Interviewer: The target is large ribosomal subunit protein uL13 from a Candidatus Woesearchaeota archaeon: MNMIIDAKDTVLGRLATFAAKKALLGESVDVINSEKAVIIGRKEVILAKYKQRRARGGPHTGPYILRSPERLVKRTIRGMLPHKQEKGELALKKVRCYNGIPQSCVGKEAVTLENAKLCDRHMRYITVKQLALELGHKDA

The starting binder is this nanobody: QVQLQESGGGLVQPGGSLRLSCAASGSDFFVLSDGWYRQPPGKQREWVATIYALGPTDYADSVKGRFAISRDNAKNTVYLQMNDLKPEDTAVYYCNADFIIFESWGQGTQVTVSS

In silico complex, binder last:
Amino acid sequence: MNMIIDAKDTVLGRLATFAAKKALLGESVDVINSEKAVIIGRKEVILAKYKQRRARGGPHTGPYILRSPERLVKRTIRGMLPHKQEKGELALKKVRCYNGIPQSCVGKEAVTLENAKLCDRHMRYITVKQLALELGHKDA
Amino acid sequence: QVQLQESGGGLVQPGGSLRLSCAASGSDFFVLSDGWYRQPPGKQREWVATIYALGPTDYADSVKGRFAISRDNAKNTVYLQMNDLKPEDTAVYYCNADFIIFESWGQGTQVTVSS
Repeated sequence: MNMIIDAKDTVLGRLATFAAKKALLGESVDVINSEKAVIIGRKEVILAKYKQRRARGGPHTGPYILRSPERLVKRTIRGMLPHKQEKGELALKKVRCYNGIPQSCVGKEAVTLENAKLCDRHMRYITVKQLALELGHKDA
Repeated sequence: QVQLQESGGGLVQPGGSLRLSCAASGSDFFVLSDGWYRQPPGKQREWVATIYALGPTDYADSVKGRFAISRDNAKNTVYLQMNDLKPEDTAVYYCNADFIIFESWGQGTQVTVSS
């Protein structure tokens, strides 16, 4: 079963939970509009924390730089999967994340996660695109 | 500000048990997974166990069958139940929380298995 999830205005953690669950059940998952996913919180706090992680790297994750929006979304989904086990590795391979809408998904029905959408009460957030731009990534 | 505080360490005889706790405070960010790591004397920090937000767990081969990680979301606390402890389990144990854009570490708690 192939599922296309529209990440526009969708809270990244909740999006990733849904995508990870589907992948563990054996479904192929495409996430489109990855750059339009949102992270709830104060922008300056989010940016400071991410810059700190880039500079230091964690013992478990190692040092790396996430500059593209689709990689951040996939990294978030990976972080929810037992990727050291075969089932987690297989699930991760079923997940693909895209900026915008790839040609392979044009005209196909995409799922909108209504209960995970940004709402009027979420006054403080940053898009994944905005995060990438602040880190020097060009036109996500 | 996210703060993680370990507790439950101590001195125990081989074959004994301990339960470590990691209480989290100050977090508004979504947690992807929680984990335990340890640093044996004179050695580098090594991974012990992980519990993912969706519930799956994973363990280092050296602790499988003896250690169990669990989470109580109501108390915002992660546990490591350590059974059949061996002298080689002696280490400072650190809890870790992986968030979307960063990770947080506790200060560590000493576990000493002595015979």

How does it sit?

Designer: All three CDR loops engage the target. Numbering each chain sequentially, CDR1 lays Phe29, Phe30 and Leu32 against helical surfaces that include target Ile46 and Met80. CDR2 meets the loop around target Pro82. CDR3 contributes hydrophobic Ile100, Ile101 and Phe102, while its Asp98 forms salt bridges with target Arg53 and Arg75. Every structure and outcome here is a computed prediction, untested by experiment.

Interviewer: What does Phe30→Leu do in CDR1?

Designer: Predicted affinity decreases. Leucine keeps the contacts with target Gly13 and Met80, though binder Tyr52 loses target Gly79. Glycine has no side chain, so a broad ring may cover that patch better.

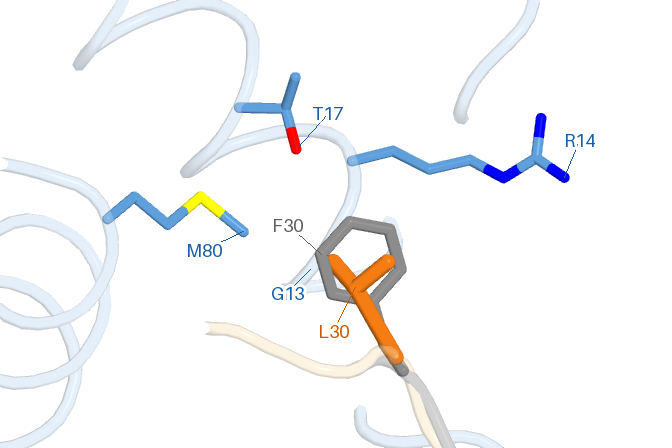
Phe30→Leu near target Gly13, Arg14, Thr17 and Met80, with the old side chain gray, the new one orange and target residues blue. The close-ups each come from a single predicted structure, whose polar contacts are dashed; the discussion ignores those that don't recur across predictions.

Interviewer: And Pro56→Gly, in CDR2?

Designer: Predicted affinity is essentially unchanged. Glycine gives up proline's contact with target Pro82, but binder Asp58 picks it up and hydrogen-bonds to the backbone of target Lys84, which may compensate. The starting design remains the current lead.

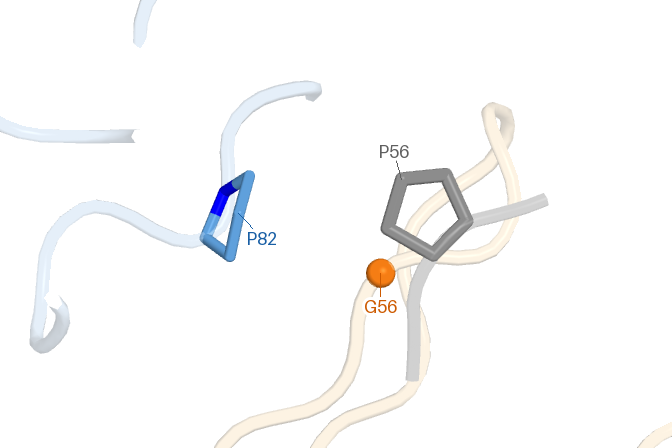
Pro56→Gly beside target Pro82.

Interviewer: What about Leu32→His in CDR1?

Designer: That brings a large decrease in predicted affinity. Leucine nestles against target Thr76, Gly79 and Met80, whereas with histidine the binder cannot be placed reliably. A polar ring probably suits this largely nonpolar spot poorly.

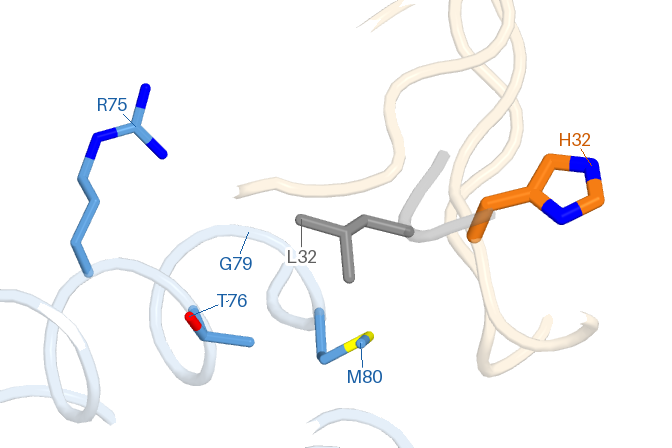
Leu32→His near target Arg75, Thr76, Gly79 and Met80.

Interviewer: How does Pro56→Asp fare?

Designer: Predicted affinity increases, and this becomes the current lead. Aspartate retains the contact with target Pro82 and adds a salt bridge to target Lys87, while binder Asp58 settles against target Pro82 and Lys84. The charge pairing, which neither proline nor glycine offers, is the likely reason.

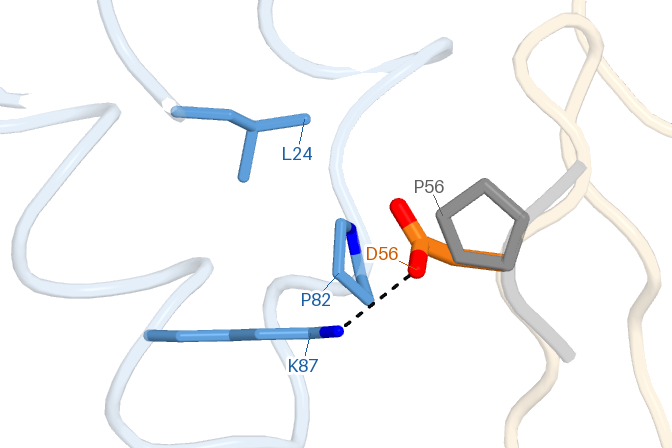
Pro56→Asp with target Leu24, Pro82 and Lys87.

Interviewer: With Asp56 in place, what does Ile101→Val do in CDR3?

Designer: It leaves predicted affinity about level, so isoleucine stays. Valine keeps target Tyr50, trades target Ile46 for Leu72 and loses a backbone hydrogen bond to target Tyr64. This hydrophobic patch seems to accept a smaller branched residue.

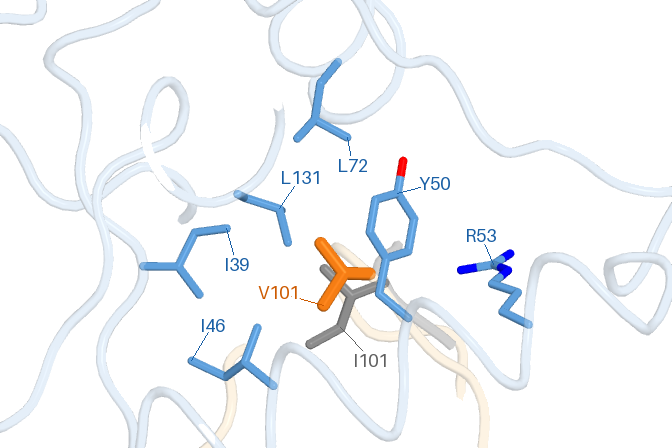
Ile101→Val among target Ile39, Ile46, Tyr50, Arg53, Leu72 and Leu131.

Interviewer: And Ala53→Pro in CDR2?

Designer: Predicted affinity decreases sharply. Alanine only grazes target Met80, while proline presses against it. Binder Ile101 gains contacts too, but in CDR1, Phe29 loses target Lys49, Phe30 loses Met80 and Leu32 loses Gly79. The rigid ring may disturb how the neighbouring loop sits.

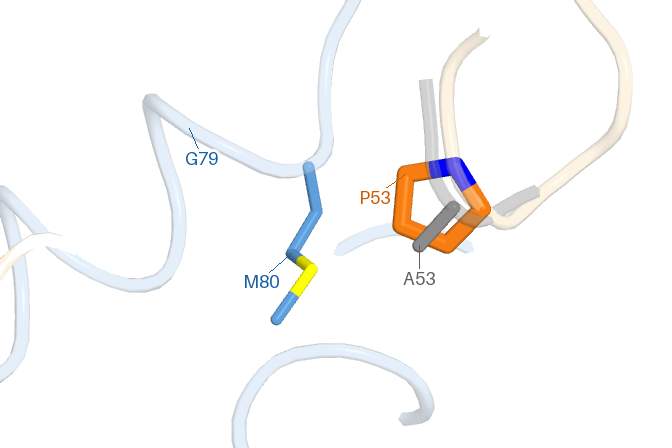
Ala53→Pro beside target Gly79 and Met80.

Interviewer: What happens with Phe102→His in CDR3?

Designer: There is no appreciable change in predicted affinity, and the mutation is not kept. Phenylalanine lies against target Lys49 and Arg53. Histidine still meets the lysine and makes a backbone hydrogen bond to the arginine, so a more polar ring appears acceptable here.

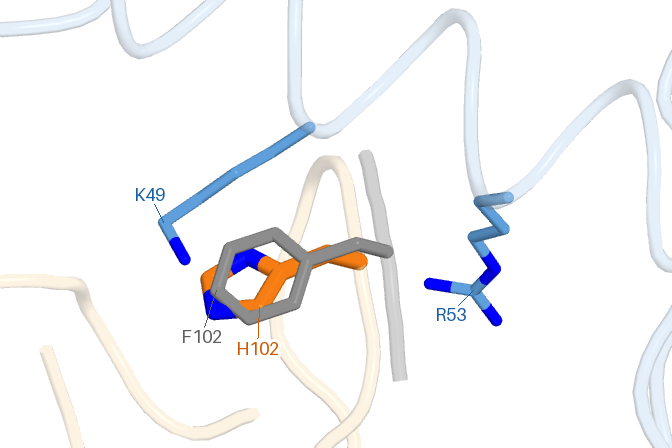
Phe102→His with target Lys49 and Arg53.

Interviewer: What about Asp56→Lys?

Designer: The decrease in predicted affinity is large. The contact with target Pro82 survives, but the salt bridge gives way to a positive charge close to target Lys87. Binder Tyr37 also loses target His60. Repulsion fits the whole series: acidic is favored, neutral is intermediate and basic is penalized.

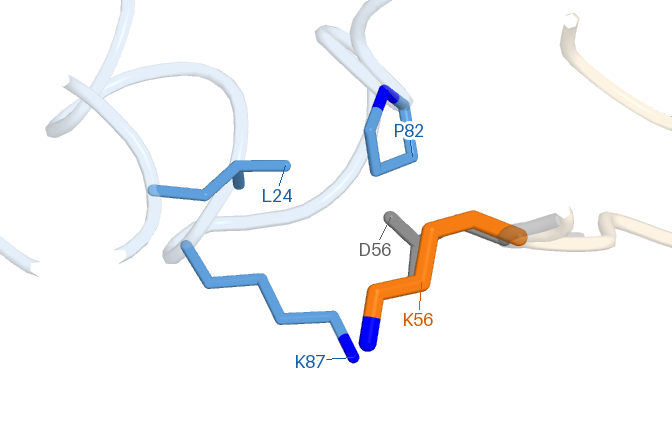
Asp56→Lys near target Leu24, Pro82 and Lys87.

Interviewer: And Phe102→Val?

Designer: Here predicted affinity decreases. Valine touches target Lys49 and Tyr50 but no longer Arg53, and binder Asp98 loses its salt bridge to that arginine. Since histidine is tolerated, a flat ring may fit beside these long side chains better than a short branch does.

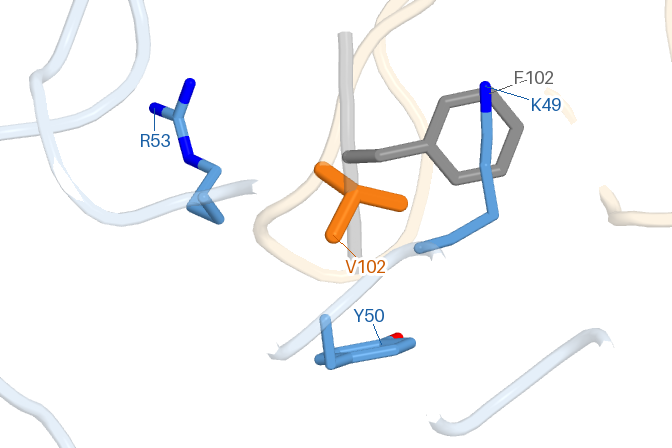
Phe102→Val with target Lys49, Tyr50 and Arg53.

Interviewer: What does Tyr52→Leu do in CDR2?

Designer: It decreases predicted affinity. Tyrosine spans target Met80, Leu81, Pro82 and His83, while leucine holds only Leu81. Binder Leu54 gains target Met80, but that apparently cannot replace the ring's coverage.

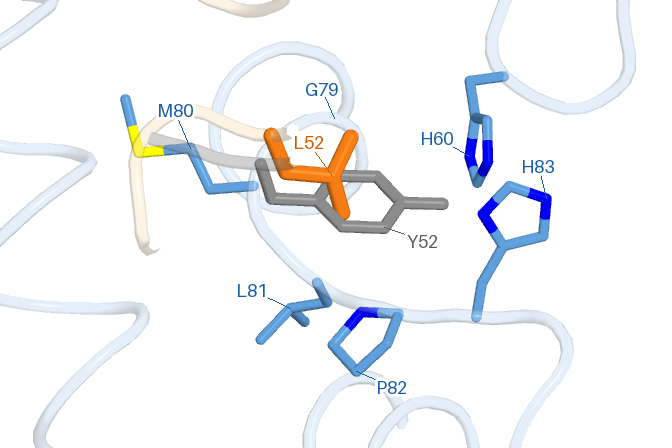
Tyr52→Leu near target His60 and the stretch from Gly79 to His83.

Interviewer: How about Ile101→Phe?

Designer: Predicted affinity holds roughly steady, so the current lead stands. The ring keeps target Ile46 and Tyr50 and reaches Ile39, but the backbone hydrogen bond to target Tyr64 goes, as do binder Tyr37's contacts with target His60. The gains and losses may cancel.

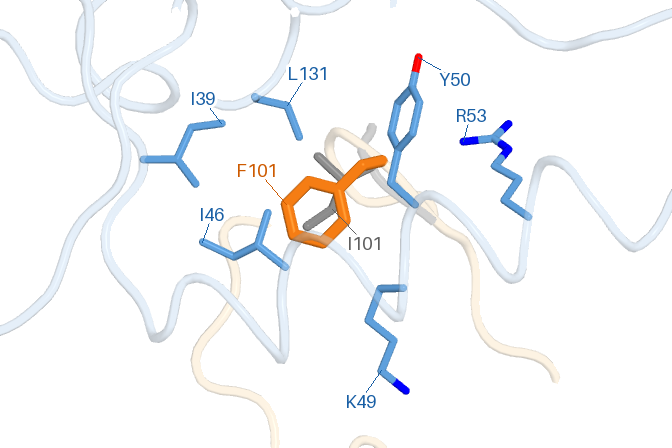
Ile101→Phe among target Ile39, Ile46, Lys49, Tyr50, Arg53 and Leu131.

Interviewer: What comes of Asp98→Lys in CDR3?

Designer: An increase in predicted affinity, making Pro56→Asp + Asp98→Lys the current lead. The salt bridges to target Arg53 and Arg75 disappear, and lysine finds no lasting partner. Binder Tyr37 also loses target His60, and binder Asp58 loses target Pro82. The contacts do not explain this gain. In general, though, a salt bridge need not repay the cost of stripping water from its charges.

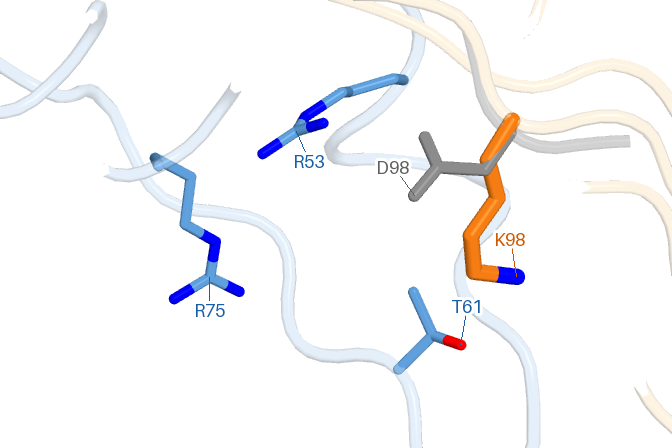
Asp98→Lys near target Arg53, Thr61 and Arg75.

Interviewer: On that background, what does Ile101→Pro do?

Designer: Predicted affinity decreases. Isoleucine now touches target Ile46, Tyr50 and Leu72. Proline loses Leu72, despite gaining a backbone hydrogen bond to target Arg53. It also restricts the backbone and lacks an amide hydrogen, either of which could matter in this loop.

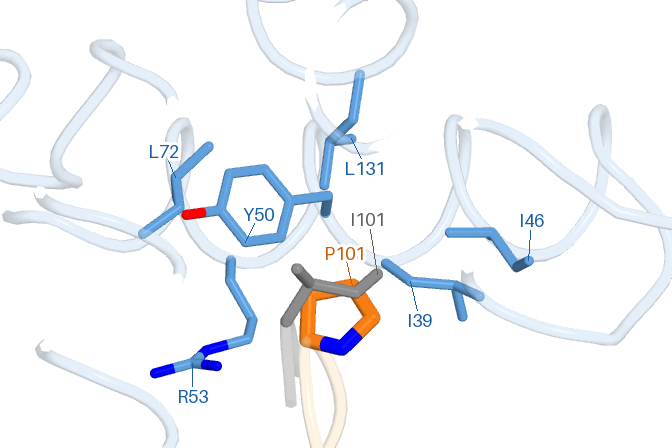
Ile101→Pro among target Ile39, Ile46, Tyr50, Arg53, Leu72 and Leu131.

Interviewer: And Ser33→Val in CDR1?

Designer: Predicted affinity decreases steeply. Both residues merely brush target Gly79, yet the binder moves. Its Leu32 loses target Thr76 and Gly79, and its Phe29 loses target Ile46, while CDR2 gains contacts with target Met80 and Leu24. Serine's small size or hydroxyl may help position CDR1.

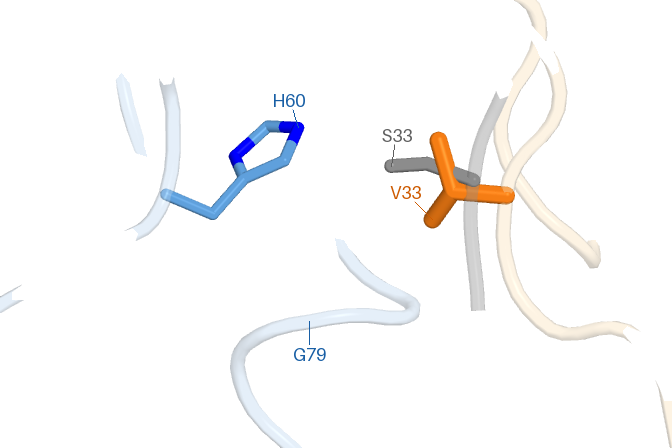
Ser33→Val near target His60 and Gly79.

Interviewer: What about Ile101→Trp?

Designer: The result is a decrease in predicted affinity. Tryptophan keeps target Ile46 and Tyr50, adds Ile39, Lys49 and new hydrogen bonds, and loses Leu72. That richer set of contacts does not account for the outcome. Perhaps the double ring is too bulky where valine and phenylalanine are tolerated.

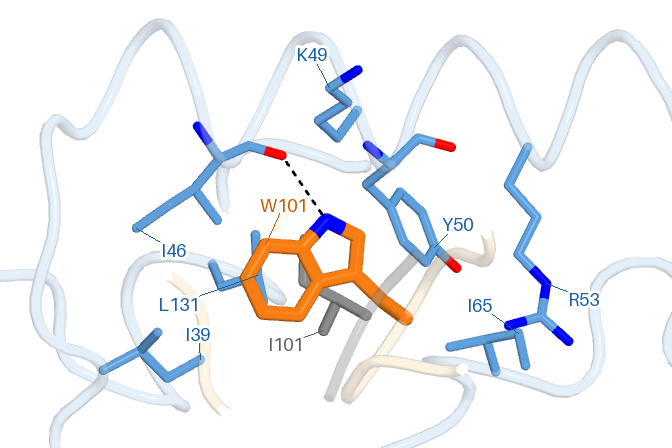
Ile101→Trp among target Ile39, Ile46, Lys49, Tyr50, Arg53, Ile65 and Leu131.

Interviewer: How does Tyr52→Leu fare with Lys98 present?

Designer: This trial shows a large decrease in predicted affinity. Leucine retains target Leu81 and Pro82 but loses Met80 and His83. Binder Trp47 also parts from target Lys84, and binder Thr57 loses its hydrogen bond to target Gln85. The tyrosine seems to help seat this whole side of the interface.

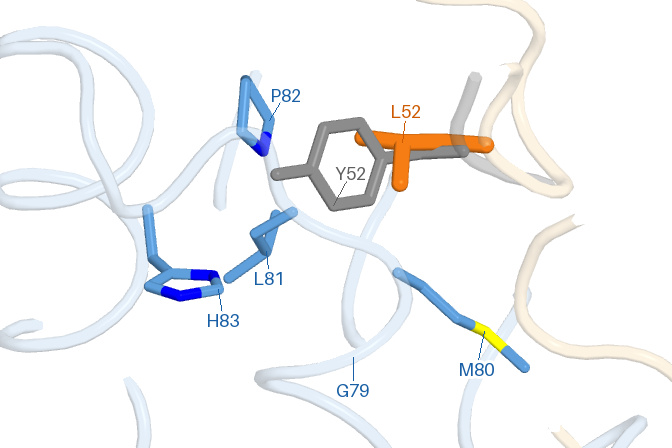
Tyr52→Leu beside target Gly79, Met80, Leu81, Pro82 and His83.

Interviewer: And Thr57→Leu in CDR2?

Designer: Predicted affinity barely moves, and threonine stays. Both residues hydrogen-bond to target Gln85 through their backbone, which probably explains why the side chain matters little.

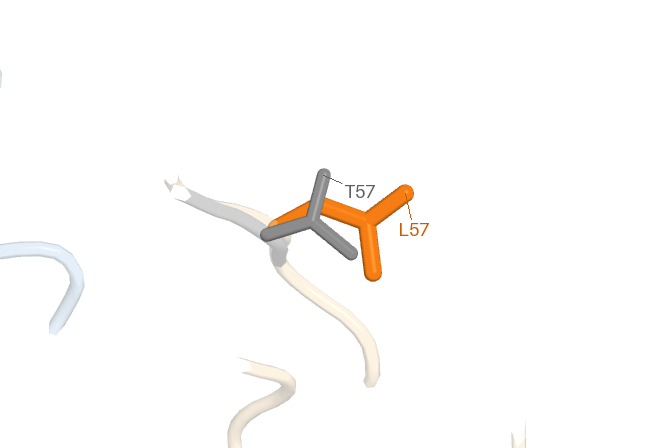
Thr57→Leu, with no target residue close enough to be drawn.

Interviewer: What does Phe30→Leu do on the current lead?

Designer: Once again, predicted affinity decreases. Leucine still meets target Gly13 and Met80, but binder Phe29 loses target Ile46. Each background loses a different contact elsewhere, suggesting that the ring helps steady its surroundings.

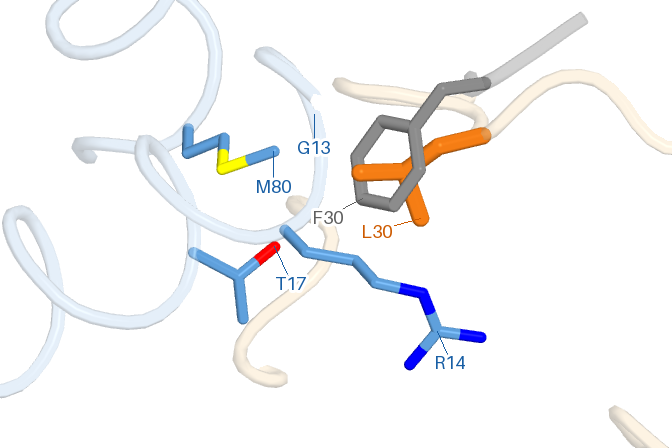
Phe30→Leu near target Gly13, Arg14, Thr17 and Met80.

Interviewer: Which design comes out best overall?

Designer: The one carrying Pro56→Asp + Asp98→Lys. Its predicted affinity is far higher than the starting design's, and its interface is modelled with confidence. The sequence is: QVQLQESGGGLVQPGGSLRLSCAASGSDFFVLSDGWYRQPPGKQREWVATIYALGDTDYADSVKGRFAISRDNAKNTVYLQMNDLKPEDTAVYYCNAKFIIFESWGQGTQVTVSS

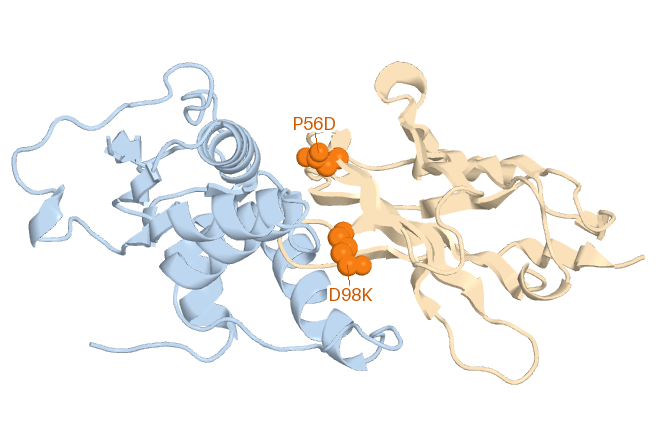
The final complex, with the target pale blue, the binder pale orange and the side chains of Pro56→Asp + Asp98→Lys as orange spheres.

Interviewer: So what does this target want from a binder?

Designer: The predictions favor hydrophobic coverage around target Met80: an aromatic ring at binder position 30, leucine at 32, and tyrosine at 52 lying along the adjoining target loop. They also favor an acidic residue at binder position 56, facing target Lys87, and lysine over aspartate at 98, though the reason for that is unclear.

Against target Ile46 and Tyr50, binder position 101 accepts isoleucine, valine or phenylalanine. Position 102 does best with a ring beside target Lys49, and 57 appears to contribute through its backbone. Binder Phe29, Trp47, Leu54, Asp58 and Ile100 also carry contacts, but no trial varies them.

In the binder, the predictions argue most strongly against histidine at 32, lysine at 56 and leucine at 52. They also disfavor leucine at 30, proline or tryptophan at 101, and valine at 102. Small Ser33 and Ala53 are best kept: they scarcely meet the target, yet valine and proline, respectively, disrupt the modelled contacts around them.